# Redesigning an antibody Fv against a thioesterase

Our target was a thioesterase from Gammaproteobacteria.

Here is its sequence: MVDLIALQALYDAEISLVEPMQLKVVSFVDDSLTVRAPLECNKNHHGTAFGGSLYCGLLLAGWGHVHLLLEEAGLKADIVVSKAEIKYRLPVAQDFEAYTVAPKAEFKQRFLEGVGKKGRGKLELTSRVDVDGKQAAALKVQFTVY

And here is the starting antibody, with each chain numbered sequentially: VH: QVQLVQSGAEVKKPGSSVKVSCKASGGSISTGRLSWVRQAPGQGLEWMGWIAPKIGVTNYAQKFQGRVIITADESSNTAYMELNSLKSEDTAVYYCAKGEYLSTSSSKYPSLVDLAIWGQGTMVTVSS VL: DIVLTQTPLSLPVSLGDQASISCRSSQSLVRSFGLTDLHWYLQKPGQSPKLLIYKASNRFSGVPDRFSGSGSGTDFTLKISRVEAEDLGVYFCSQDLFVYPITFGAGTKLELK

Co-folded model of the target and the binder:
């Protein structure tokens, strides 16, 4: 069973930007992790979500997802970002949620086996913020685990 | 609290094999990792390998690679360690040890400690 | 492999003494977020090892507060403020850093003078 309270506690204790962003874990269903942040403390000078806050929310959704995969599998390792590409498509003028797209089962299995056998692996995840059913921002991240 | 109960003592001849069982109660064999550790008479502790039962992955210490097989059966809540091509140097007490997720005083989230709960040990004597 | 060096290997004490046991690692045992994968075990005569201190300084359930662990990085210490008869046995440090294999120190035998 995935422990979302434990994930929130990890974010709160170990990732200093989580508190000022007011980033909250929402759900992990169908192999998709959702986090949310309020607009108010994440505004840019135009009154929409600061691009840096969108990036951090999208990144932490991916990072948290990898963390949960490792925990559920009985594995432990350090998670770092090796590559990231973000696309900003629409302004976000509201509280926002960042969610991960479920990875293909084959890639997830290969990743977990590699970490278990070799103590290292890479997994690419995509995360998104939507506004009115349309993609407002998307992040593709390669996580390296060691 | 999880408890681990191991199979009984065995006397084996050189060249044979032994298979020791480790049954969990009060929790699942599959959470975290399960290790096998041995201790020769009067000696220290020697880690042999672990299994991550959720993903079926094993990892063996180099010394035992090719001679040890660690398995887990979720339906019986039991793990096994098989050691082949036994030698007199393999005379030891064999322990299973299960990982647990434990919180620290400084953190509010649990993290894995691999050898948190130990079985009672199984003496394996290899003699001609 | 990560080598753990315990000192002393034998520690004669009188009941009521303070005892101190050192464990030195060949490399840092600190991983992300400052978590330290160094643990202490006590093996009493004829028994299996039991977890005593985990993550360098946290007492496992049921462990008396006369036991304390400290250290960071590569140098770690287990202290017993007042040794009791039930504390006699062999103490092991162990590391389970996310890299296999798991390793142990050679042990420190706590015994009466």
């Amino acid at each position: 069973m995935v422990d979302l309270i434990a994930l929130q506690a990890l974010y709160d204790a170990e990732i200093s930007l989580v508190e000022p962003m007011q980033l909250k874990v929402v759900s992990f269903v169908d192999d998709s992790l959702t986090v949310r942040a309020p607009l108010e403390c994440n505004k840019n000078h135009h009154g929409t979500a600061f691009g840096g806050s969108l990036y951090c929310g999208l990144l932490l959704a991916g990072w948290g997802h990898v963390h949960l995969l490792l925990e559920e599998a009985g594995l432990k390792a350090d998670i770092v970002v090796s590559k990231a590409e973000i696309k900003y498509r629409l302004p976000v003028a509201q509280d926002f949620e960042a969610y991960t797209v479920a990875p293909k089962a084959e890639f997830k299995q290969r990743f977990l086996e590699g970490v278990g056998k070799k103590g290292r692996g890479k997994l690419e995840l995509t995360s998104r913020v939507d506004v009115d059913g349309k993609q407002a921002a998307a992040l593709k991240v390669q996580f390296t685990v060691y | 609290q999880v408890q681990l109960v191991q199979s009984g003592a065995e006397v084996k001849k050189p060249g044979s094999s032994v298979k020791v069982s480790c049954k969990a109660s009060g929790g699942s064999i599959s959470t975290g990792r399960l290790s096998w550790v041995r201790q020769a008479p009067g000696q220290g502790l020697e880690w042999m390998g672990w299994i991550a039962p959720k993903i079926g992955v094993t990892n063996y210490a180099q010394k035992f690679q090719g001679r040890v097989i660690i398995t887990a059966d979720e339906s019986s809540n039991t793990a096994y360690m098989e050691l082949n091509s036994l030698k007199s140097e393999d005379t030891a007490v064999y322990y299973c040890a299960k990982g647990e997720y434990l919180s620290t005083s400084s953190s509010k989230y649990p993290s894995l400690v691999d050898l948190a709960i130990w079985g009672q040990g199984t003496m394996v004597t290899v003699s001609s | 492999d990560i080598v753990l060096t315990q000192t002393p290997l034998s520690l004669p004490v009188s009941l009521g003494d303070q005892a101190s046991i050192s464990c030195r690692s060949s490399q840092s045992l600190v991983r992300s977020f400052g978590l330290t994968d160094l643990h202490w075990y006590l093996q009493k005569p004829g028994q299996s090892p039991k977890l005593l201190i985990y993550k360098a300084s946290n007492r496992f359930s049921g462990v008396p507060d006369r036991f304390s662990g400290s250290g960071s990085g590569t140098d770690f210490t287990l202290k017993i403020s007042r040794v009791e008869a039930e504390d006699l046995g062999v103490y092991f440090c162990s590391q389970d850093l996310f890299v296999y294999p798991i390793t142990f120190g050679a042990g420190t035998k706590l015994e009466l003078k």

Every structure and binding effect I describe was computed, so take each as a plausible prediction rather than a measurement.

## Candidate 1

We began with L:leucine 35 to asparagine and L:tyrosine 100 to glutamine (L: and H: mark the light and heavy chains, and target residues have no prefix). Neither original residue touched the target consistently.

Carrying both substitutions, the modelled complex appeared more stable, and this became the current lead. The new residues made no lasting contact either, but H:Arg33 gained a hydrogen bond to the Gly74 backbone, and L:Lys55 no longer sat near the like-charged Lys76. The benefit may have been indirect.

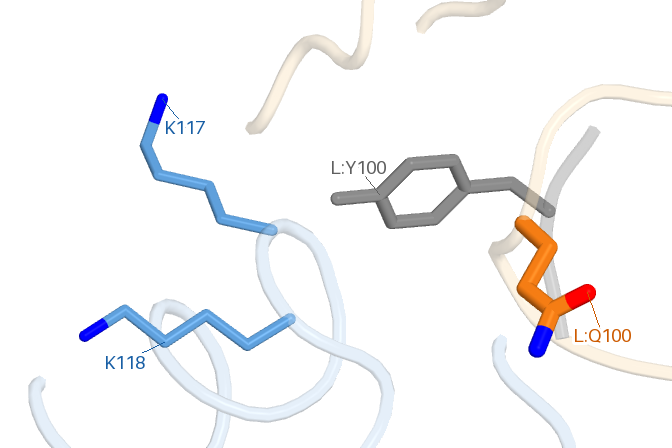
L:tyrosine 100 to glutamine, old side chain gray and new orange, with the target's Lys117 and Lys118 in blue. The close-ups each come from a single predicted structure, whose polar contacts are dashed; the text counts only contacts that most of the models share.

## Candidate 2

Next came L:arginine 31 to glutamine and L:leucine 97 to glutamate. The arginine had formed a salt bridge with Asp78 and a hydrogen bond to the Tyr146 backbone; the leucine only grazed Lys76.

Per the model, the pair probably impaired recognition severely. No reliable pose emerged. Losing the positive partner of Asp78 was a plausible cause, though the glutamate may have contributed.

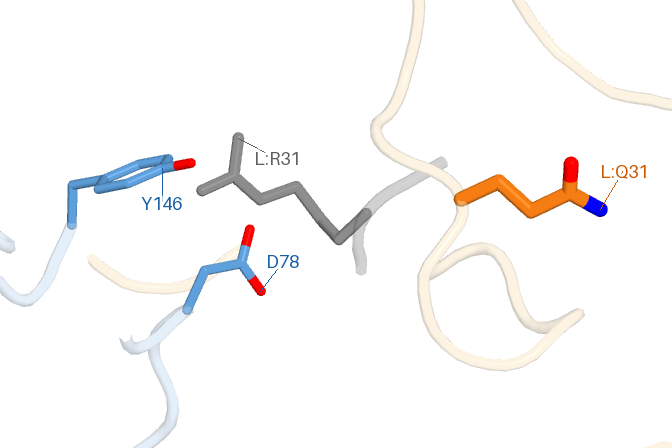
L:arginine 31 to glutamine, overlaid on the earlier pose, with Asp78 and Tyr146.

## Candidate 3

Now consider H:lysine 108 to asparagine with L:leucine 97 to serine. The old residues had just brushed Ala9 and Lys76, respectively.

This variant was predicted to bind better and became the current lead. H:Asn108 still brushed Ala9, while L:Ser97 had no regular contact. H:Thr58 gained a hydrogen bond to Lys117, and H:Arg33 lost its bond to Gly74. That trade did not clearly explain the gain.

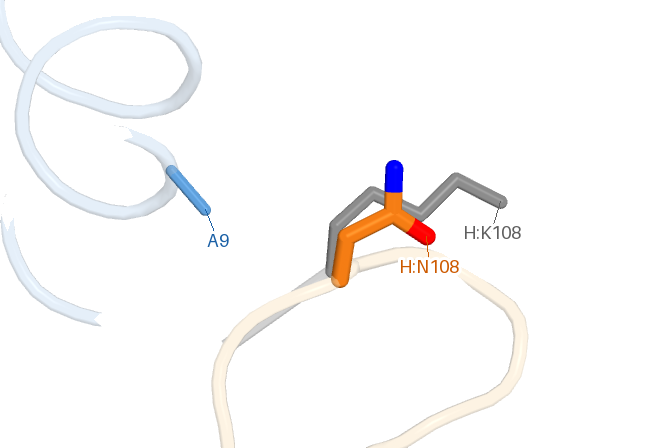
H:lysine 108 to asparagine, with Ala9.

## Candidate 4

This candidate combined L:phenylalanine 33 to tyrosine with L:glutamine 100 to asparagine. The phenylalanine had rested against the helical residues Leu10, Glu14 and Trp63; the glutamine had no consistent partner.

Against the current lead, the pair likely tied on predicted binding and was not kept. L:Tyr33 retained only Glu14, and L:Asn100 had no partner. Perhaps in compensation, H:Asn59 hydrogen-bonded to the Lys117 backbone and H:Tyr101 leaned on Glu71.

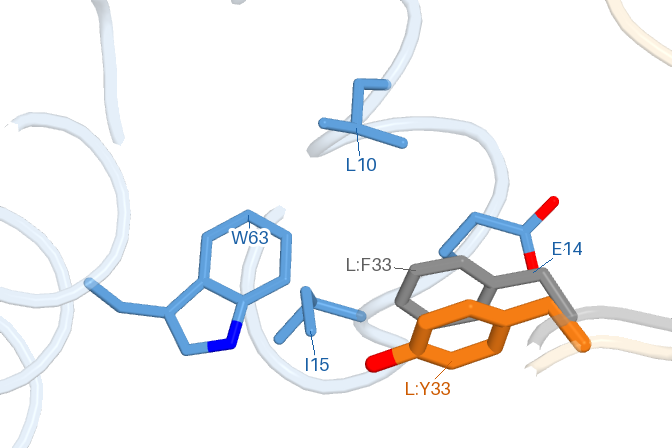
L:phenylalanine 33 to tyrosine, with Leu10, Glu14, Ile15 and Trp63.

## Candidate 5

In the third heavy-chain loop, we had H:proline 110 to tyrosine and H:leucine 112 to tryptophan. The proline had touched Ala6. The leucine lay against Gly74 and Lys76, its backbone hydrogen-bonded to the latter.

With these substitutions, the modelled complex appeared far less stable, and its arrangement was uncertain. Two larger side chains and the loss of a rigid proline may together have reshaped the loop.

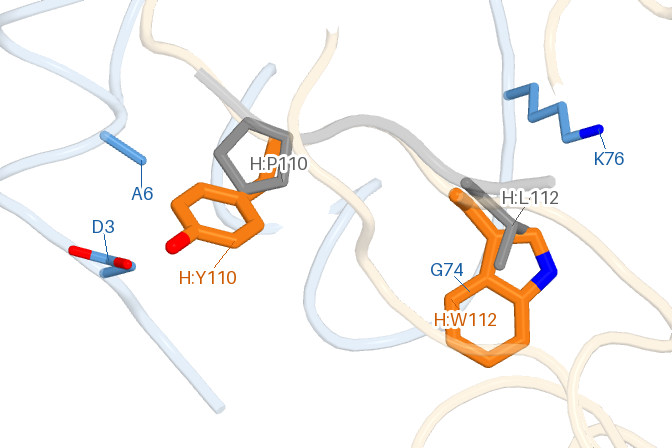
H:leucine 112 to tryptophan and H:proline 110 to tyrosine, with Asp3, Ala6, Gly74 and Lys76.

## Candidate 6

Then came H:tyrosine 109 to phenylalanine and H:aspartate 114 to asparagine. The tyrosine had covered Ala6, Ala9, Leu10 and Glu14, hydrogen-bonding to that glutamate. The aspartate formed a salt bridge with Lys76.

According to the model, recognition probably suffered badly, and the antibody could not be placed with confidence. Both substitutions roughly preserved shape, which suggested that the hydroxyl, the negative charge or both mattered.

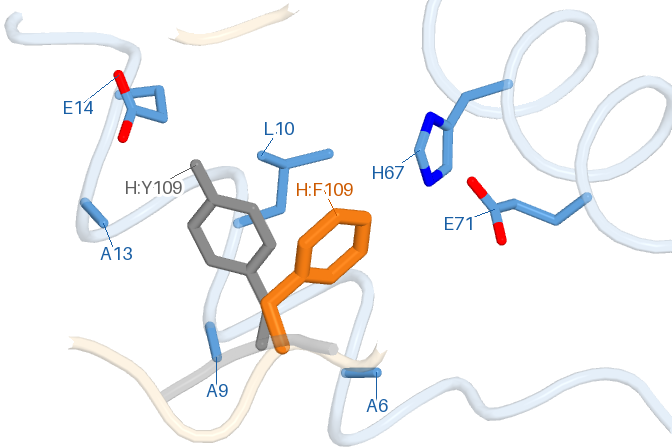
H:tyrosine 109 to phenylalanine, with Ala6, Ala9, Leu10, Ala13 and Glu14.

## Candidate 7

Here H:tryptophan 50 to histidine accompanied H:tyrosine 109 to leucine. The tryptophan had rested on Gly116, and the tyrosine along the target's first helix.

The variant was predicted to bind worse. H:His50 lost its contact, and H:Leu109 reached only Leu10, with no bond to Glu14. Among other shifts, L:Lys55 again approached Lys76. The smaller side chains probably covered these helical surfaces less well.

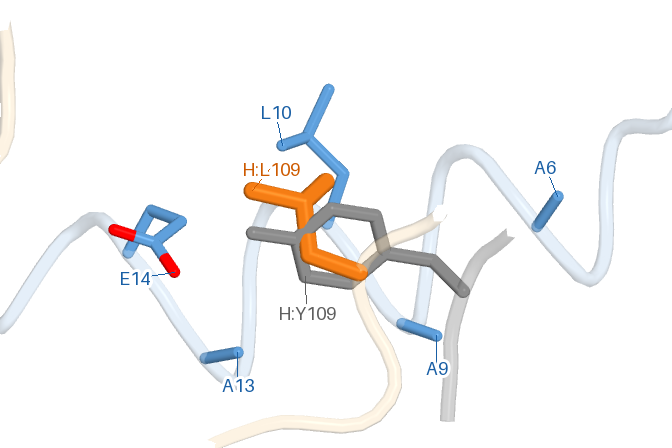
H:tyrosine 109 to leucine, with Ala6, Ala9, Leu10, Ala13 and Glu14.

## Candidate 8

L:phenylalanine 33 to tyrosine returned, now with L:phenylalanine 60 to leucine. The first ring had touched Leu10, Glu14 and Trp63; the second had no regular contact.

Predicted binding was likely a tie, so the current lead stayed. This time L:Tyr33 kept all those partners and L:Leu60 gained none, although the salt bridge from L:Arg31 to Asp78 disappeared. Either ring seemed acceptable on this largely hydrophobic patch.

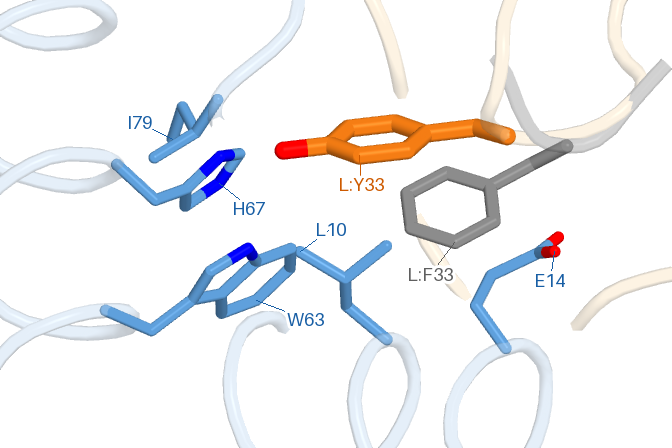
L:phenylalanine 33 to tyrosine, with Leu10, Glu14, Trp63, His67 and Ile79.

## Candidate 9

The next pair was H:alanine 52 to leucine and H:proline 110 to alanine. The original alanine had scarcely reached Ala73, while the proline sat against Ala6.

Carrying these, the computed complex appeared less stable. H:Leu52 reached Gly74 and Leu75, but H:Arg33 lost Gly74, H:Ile55 lost Leu75, and H:Ala110 let go of Ala6. The leucine may simply have displaced its neighbours, and removing the proline may have loosened its loop.

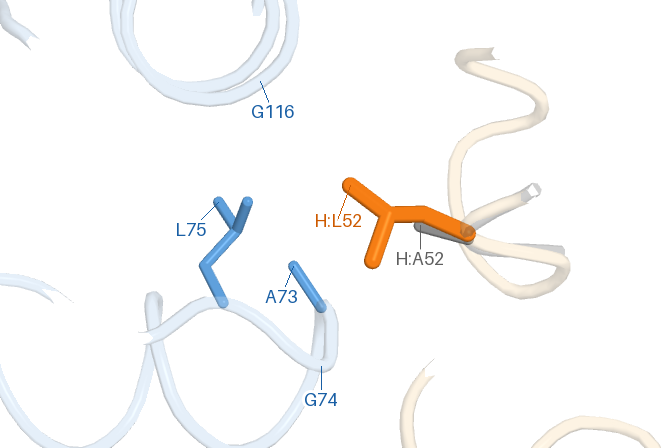
H:alanine 52 to leucine, with Ala73, Gly74, Leu75 and Gly116.

## Candidate 10

Now take H:leucine 112 to glycine with L:serine 32 to methionine. The leucine had contacted Gly74 and Lys76. The serine sat against Asp78, hydrogen-bonding through both backbone and side chain.

Per the model, these probably impaired recognition greatly. H:Gly112 kept only the backbone bond to Lys76, and L:Met32 touched Asp78 without either hydrogen bond. Lost packing and a greasy side chain beside a carboxylate could both have been costly.

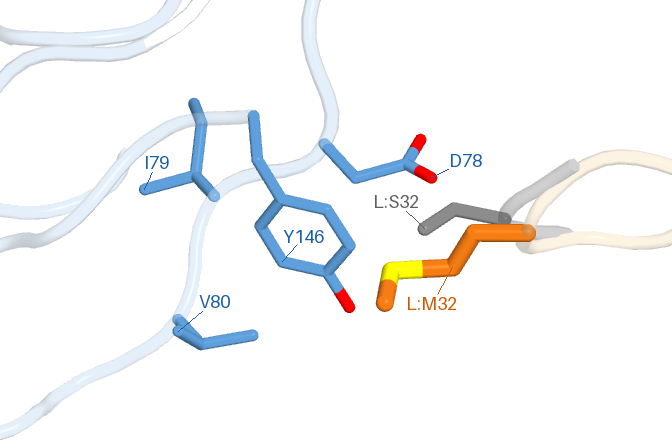
L:serine 32 to methionine, with Asp78, Ile79, Val80 and Tyr146.

## Candidate 11

This candidate carried H:valine 57 to arginine and L:arginine 31 to tryptophan. The valine had nestled against Glu113, Gly116 and Lys117, while the arginine held Asp78 and Tyr146.

The variant was predicted to bind far worse, with no dependable pose. Tryptophan could not supply a charge for Asp78, and the new arginine may have crowded or repelled Lys117.

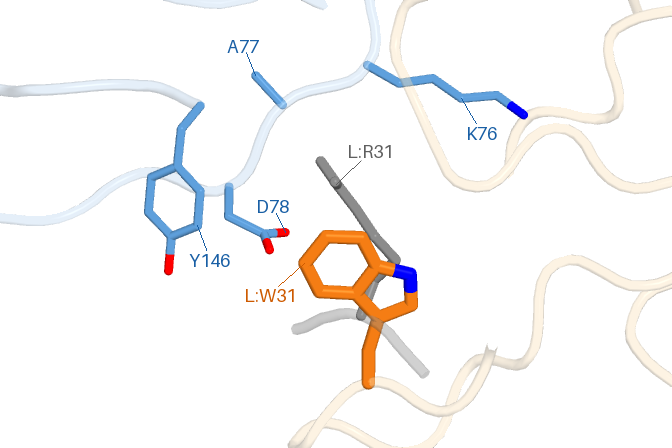
L:arginine 31 to tryptophan, overlaid on the earlier pose, with Lys76, Ala77, Asp78 and Tyr146.

## Candidate 12

We then had H:tyrosine 109 to asparagine and L:serine 32 to threonine. The tyrosine had spanned the helix from Ala6 to Glu14, and the serine had bonded to Asp78.

Against the current lead, the pair likely lost heavily on predicted binding. The model settled on no clear placement. Asparagine was probably too small to cover the helix, and threonine's extra methyl group may have added crowding.

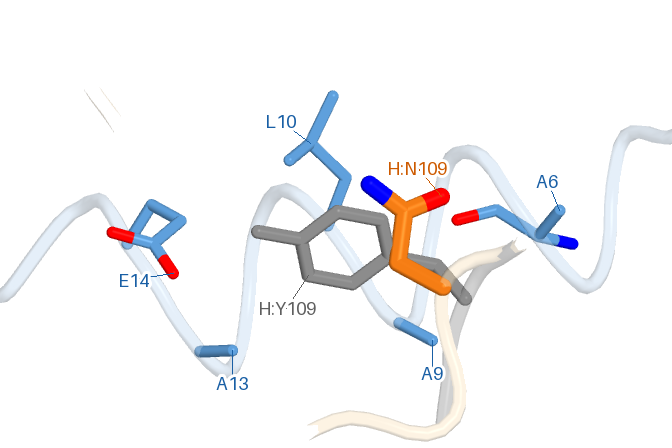
H:tyrosine 109 to asparagine, with Ala6, Ala9, Leu10, Ala13 and Glu14.

## Candidate 13

Two arginines changed together: H:arginine 33 to glutamine and L:arginine 31 to phenylalanine. The first had touched Gly74, close to the like-charged Lys76; the second paired with Asp78.

The modelled complex appeared much less stable and had no trustworthy geometry. Any relief of repulsion near Lys76 was apparently outweighed, perhaps by losing the bonds to Asp78 and Tyr146.

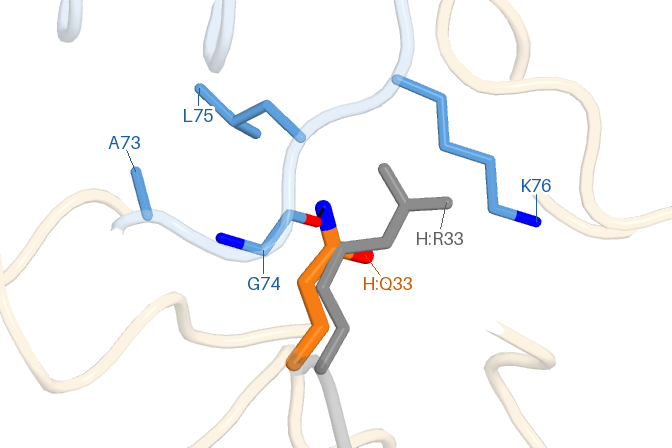
H:arginine 33 to glutamine, with Ala73, Gly74, Leu75 and Lys76.

## Candidate 14

H:valine 57 to arginine came up again, with L:arginine 31 to tyrosine. The valine had faced the helix around Gly116, and the arginine the strand residues Asp78 and Tyr146.

In the model, recognition was probably far poorer, and the pose was unresolved. Every replacement of L:Arg31 had fared this way, which implicated that arginine, although it never changed alone.

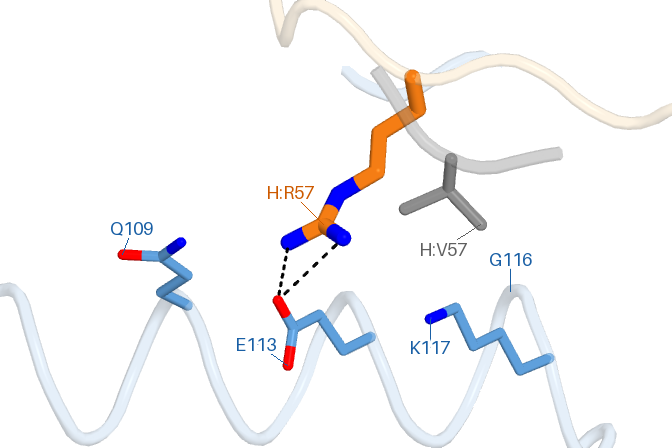
H:valine 57 to arginine, with Gln109, Glu113, Gly116 and Lys117.

## Candidate 15

Next were H:tyrosine 109 to tryptophan and H:leucine 112 to phenylalanine. The tyrosine had lain along the first helix, and the leucine against Gly74 and Lys76.

This variant was expected to bind far worse. Without a credible pose, contacts could not tell us why, though enlarging both residues may have distorted their shared loop.

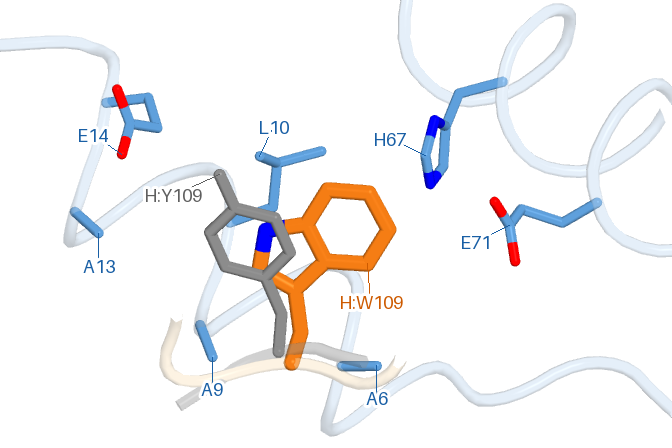
H:tyrosine 109 to tryptophan, with Ala6, Ala9, Leu10, Ala13 and Glu14.

## Candidate 16

Here H:leucine 112 to tryptophan joined L:proline 101 to arginine. The leucine had contacted Gly74 and Lys76; the proline had no consistent target partner.

The pair likely won on predicted binding and became the current lead. H:Trp112 kept the backbone bond to Lys76, lay against Glu71 and Gly74, and hydrogen-bonded to the Glu71 backbone. L:Arg101 made no lasting contact. H:Arg33, H:Trp50 and H:Ile55 gained interactions, while H:Tyr101, L:Asp96 and L:Val99 lost some.

The indole's broad face and NH donor plausibly suited this helix end, though the arginine may have helped indirectly. In hindsight, candidate 5 probably suffered from H:Tyr110 or from the combination.

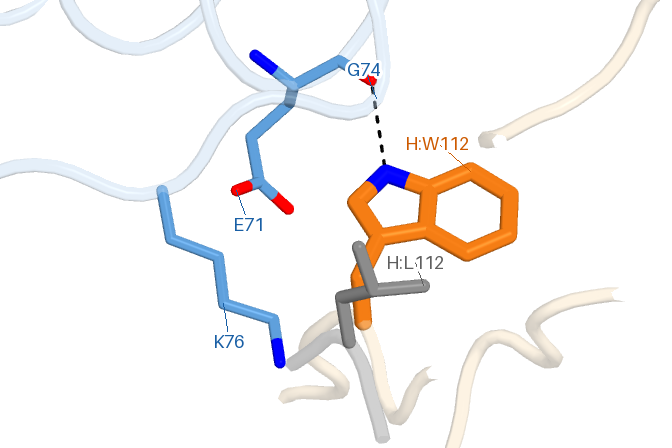
H:leucine 112 to tryptophan, with Glu71, Gly74 and Lys76.

## Candidate 17

This candidate paired H:tyrosine 101 to proline with H:tyrosine 109 to tryptophan. The first tyrosine had touched and hydrogen-bonded to Glu71. The second covered Ala9, Leu10, Ala13 and Glu14, bonding to that glutamate.

Carrying both, the modelled complex appeared less stable than the current lead. H:Pro101 lost Glu71, while H:Trp109 kept the helix contacts and added Ala6 but made no hydrogen bond to Glu14. Extra coverage apparently could not repay the lost bonds, and proline may also have strained the loop.

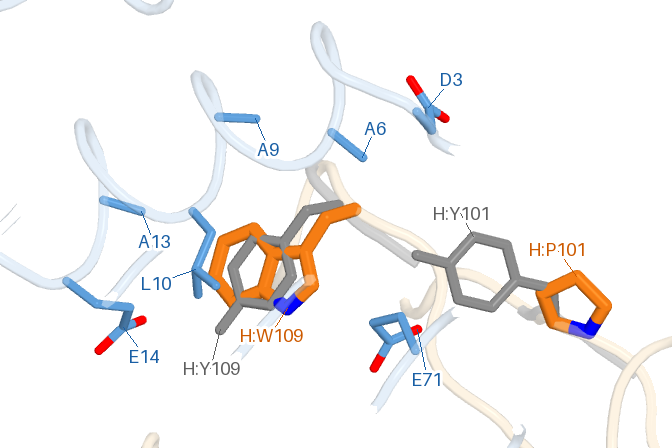
H:tyrosine 109 to tryptophan and H:tyrosine 101 to proline, with Ala6, Ala9, Leu10, Ala13, Glu14 and Glu71.

## What this target wants

The best design was candidate 16, predicted to bind far better than the start. It carried L:Asn35 and L:Gln100 from candidate 1, H:Asn108 and L:Ser97 from candidate 3, and its own H:Trp112 and L:Arg101.

Here is its sequence: VH: QVQLVQSGAEVKKPGSSVKVSCKASGGSISTGRLSWVRQAPGQGLEWMGWIAPKIGVTNYAQKFQGRVIITADESSNTAYMELNSLKSEDTAVYYCAKGEYLSTSSSNYPSWVDLAIWGQGTMVTVSS VL: DIVLTQTPLSLPVSLGDQASISCRSSQSLVRSFGNTDLHWYLQKPGQSPKLLIYKASNRFSGVPDRFSGSGSGTDFTLKISRVEAEDLGVYFCSQDSFVQRITFGAGTKLELK

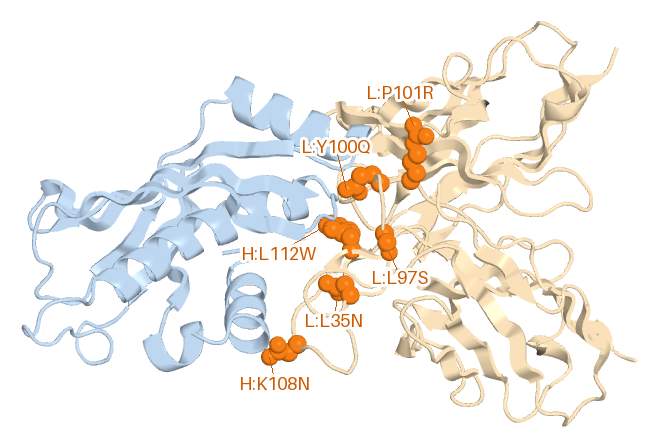
The final complex, target pale blue and binder pale orange, with side chains that differ from the start as orange spheres.

So what should you take away? Substitutions came in pairs, so single-position lessons remain inferences. Around Lys76 and Asp78, the predictions favored complementary charges and hydrogen bonds. H:Asp114, L:Asp37 and L:Asp96 paired with Lys76, whose backbone L:Gln100 also reached in the final design. L:Arg31 and the small, polar L:Ser32 held Asp78.

On the helices, they favored aromatic residues, especially those that also donated a hydrogen bond: H:Tyr109 at Glu14, and H:Tyr101 and H:Trp112 at Glu71. Either L:Phe33 or L:Tyr33 served near Trp63. H:Trp50, H:Ile55 and H:Val57 supplied hydrophobic contact along the helix bearing Gly116, as H:Pro110 did at Ala6.

The predictions argued against removing the charge of L:Arg31 or H:Asp114, enlarging L:Ser32 or H:Ala52, replacing H:Tyr109 or H:Pro110, and introducing H:Arg57 or H:Gly112. They favored keeping those anchors and side chains that fit their neighbours, while varying residues that had little direct contact with the target.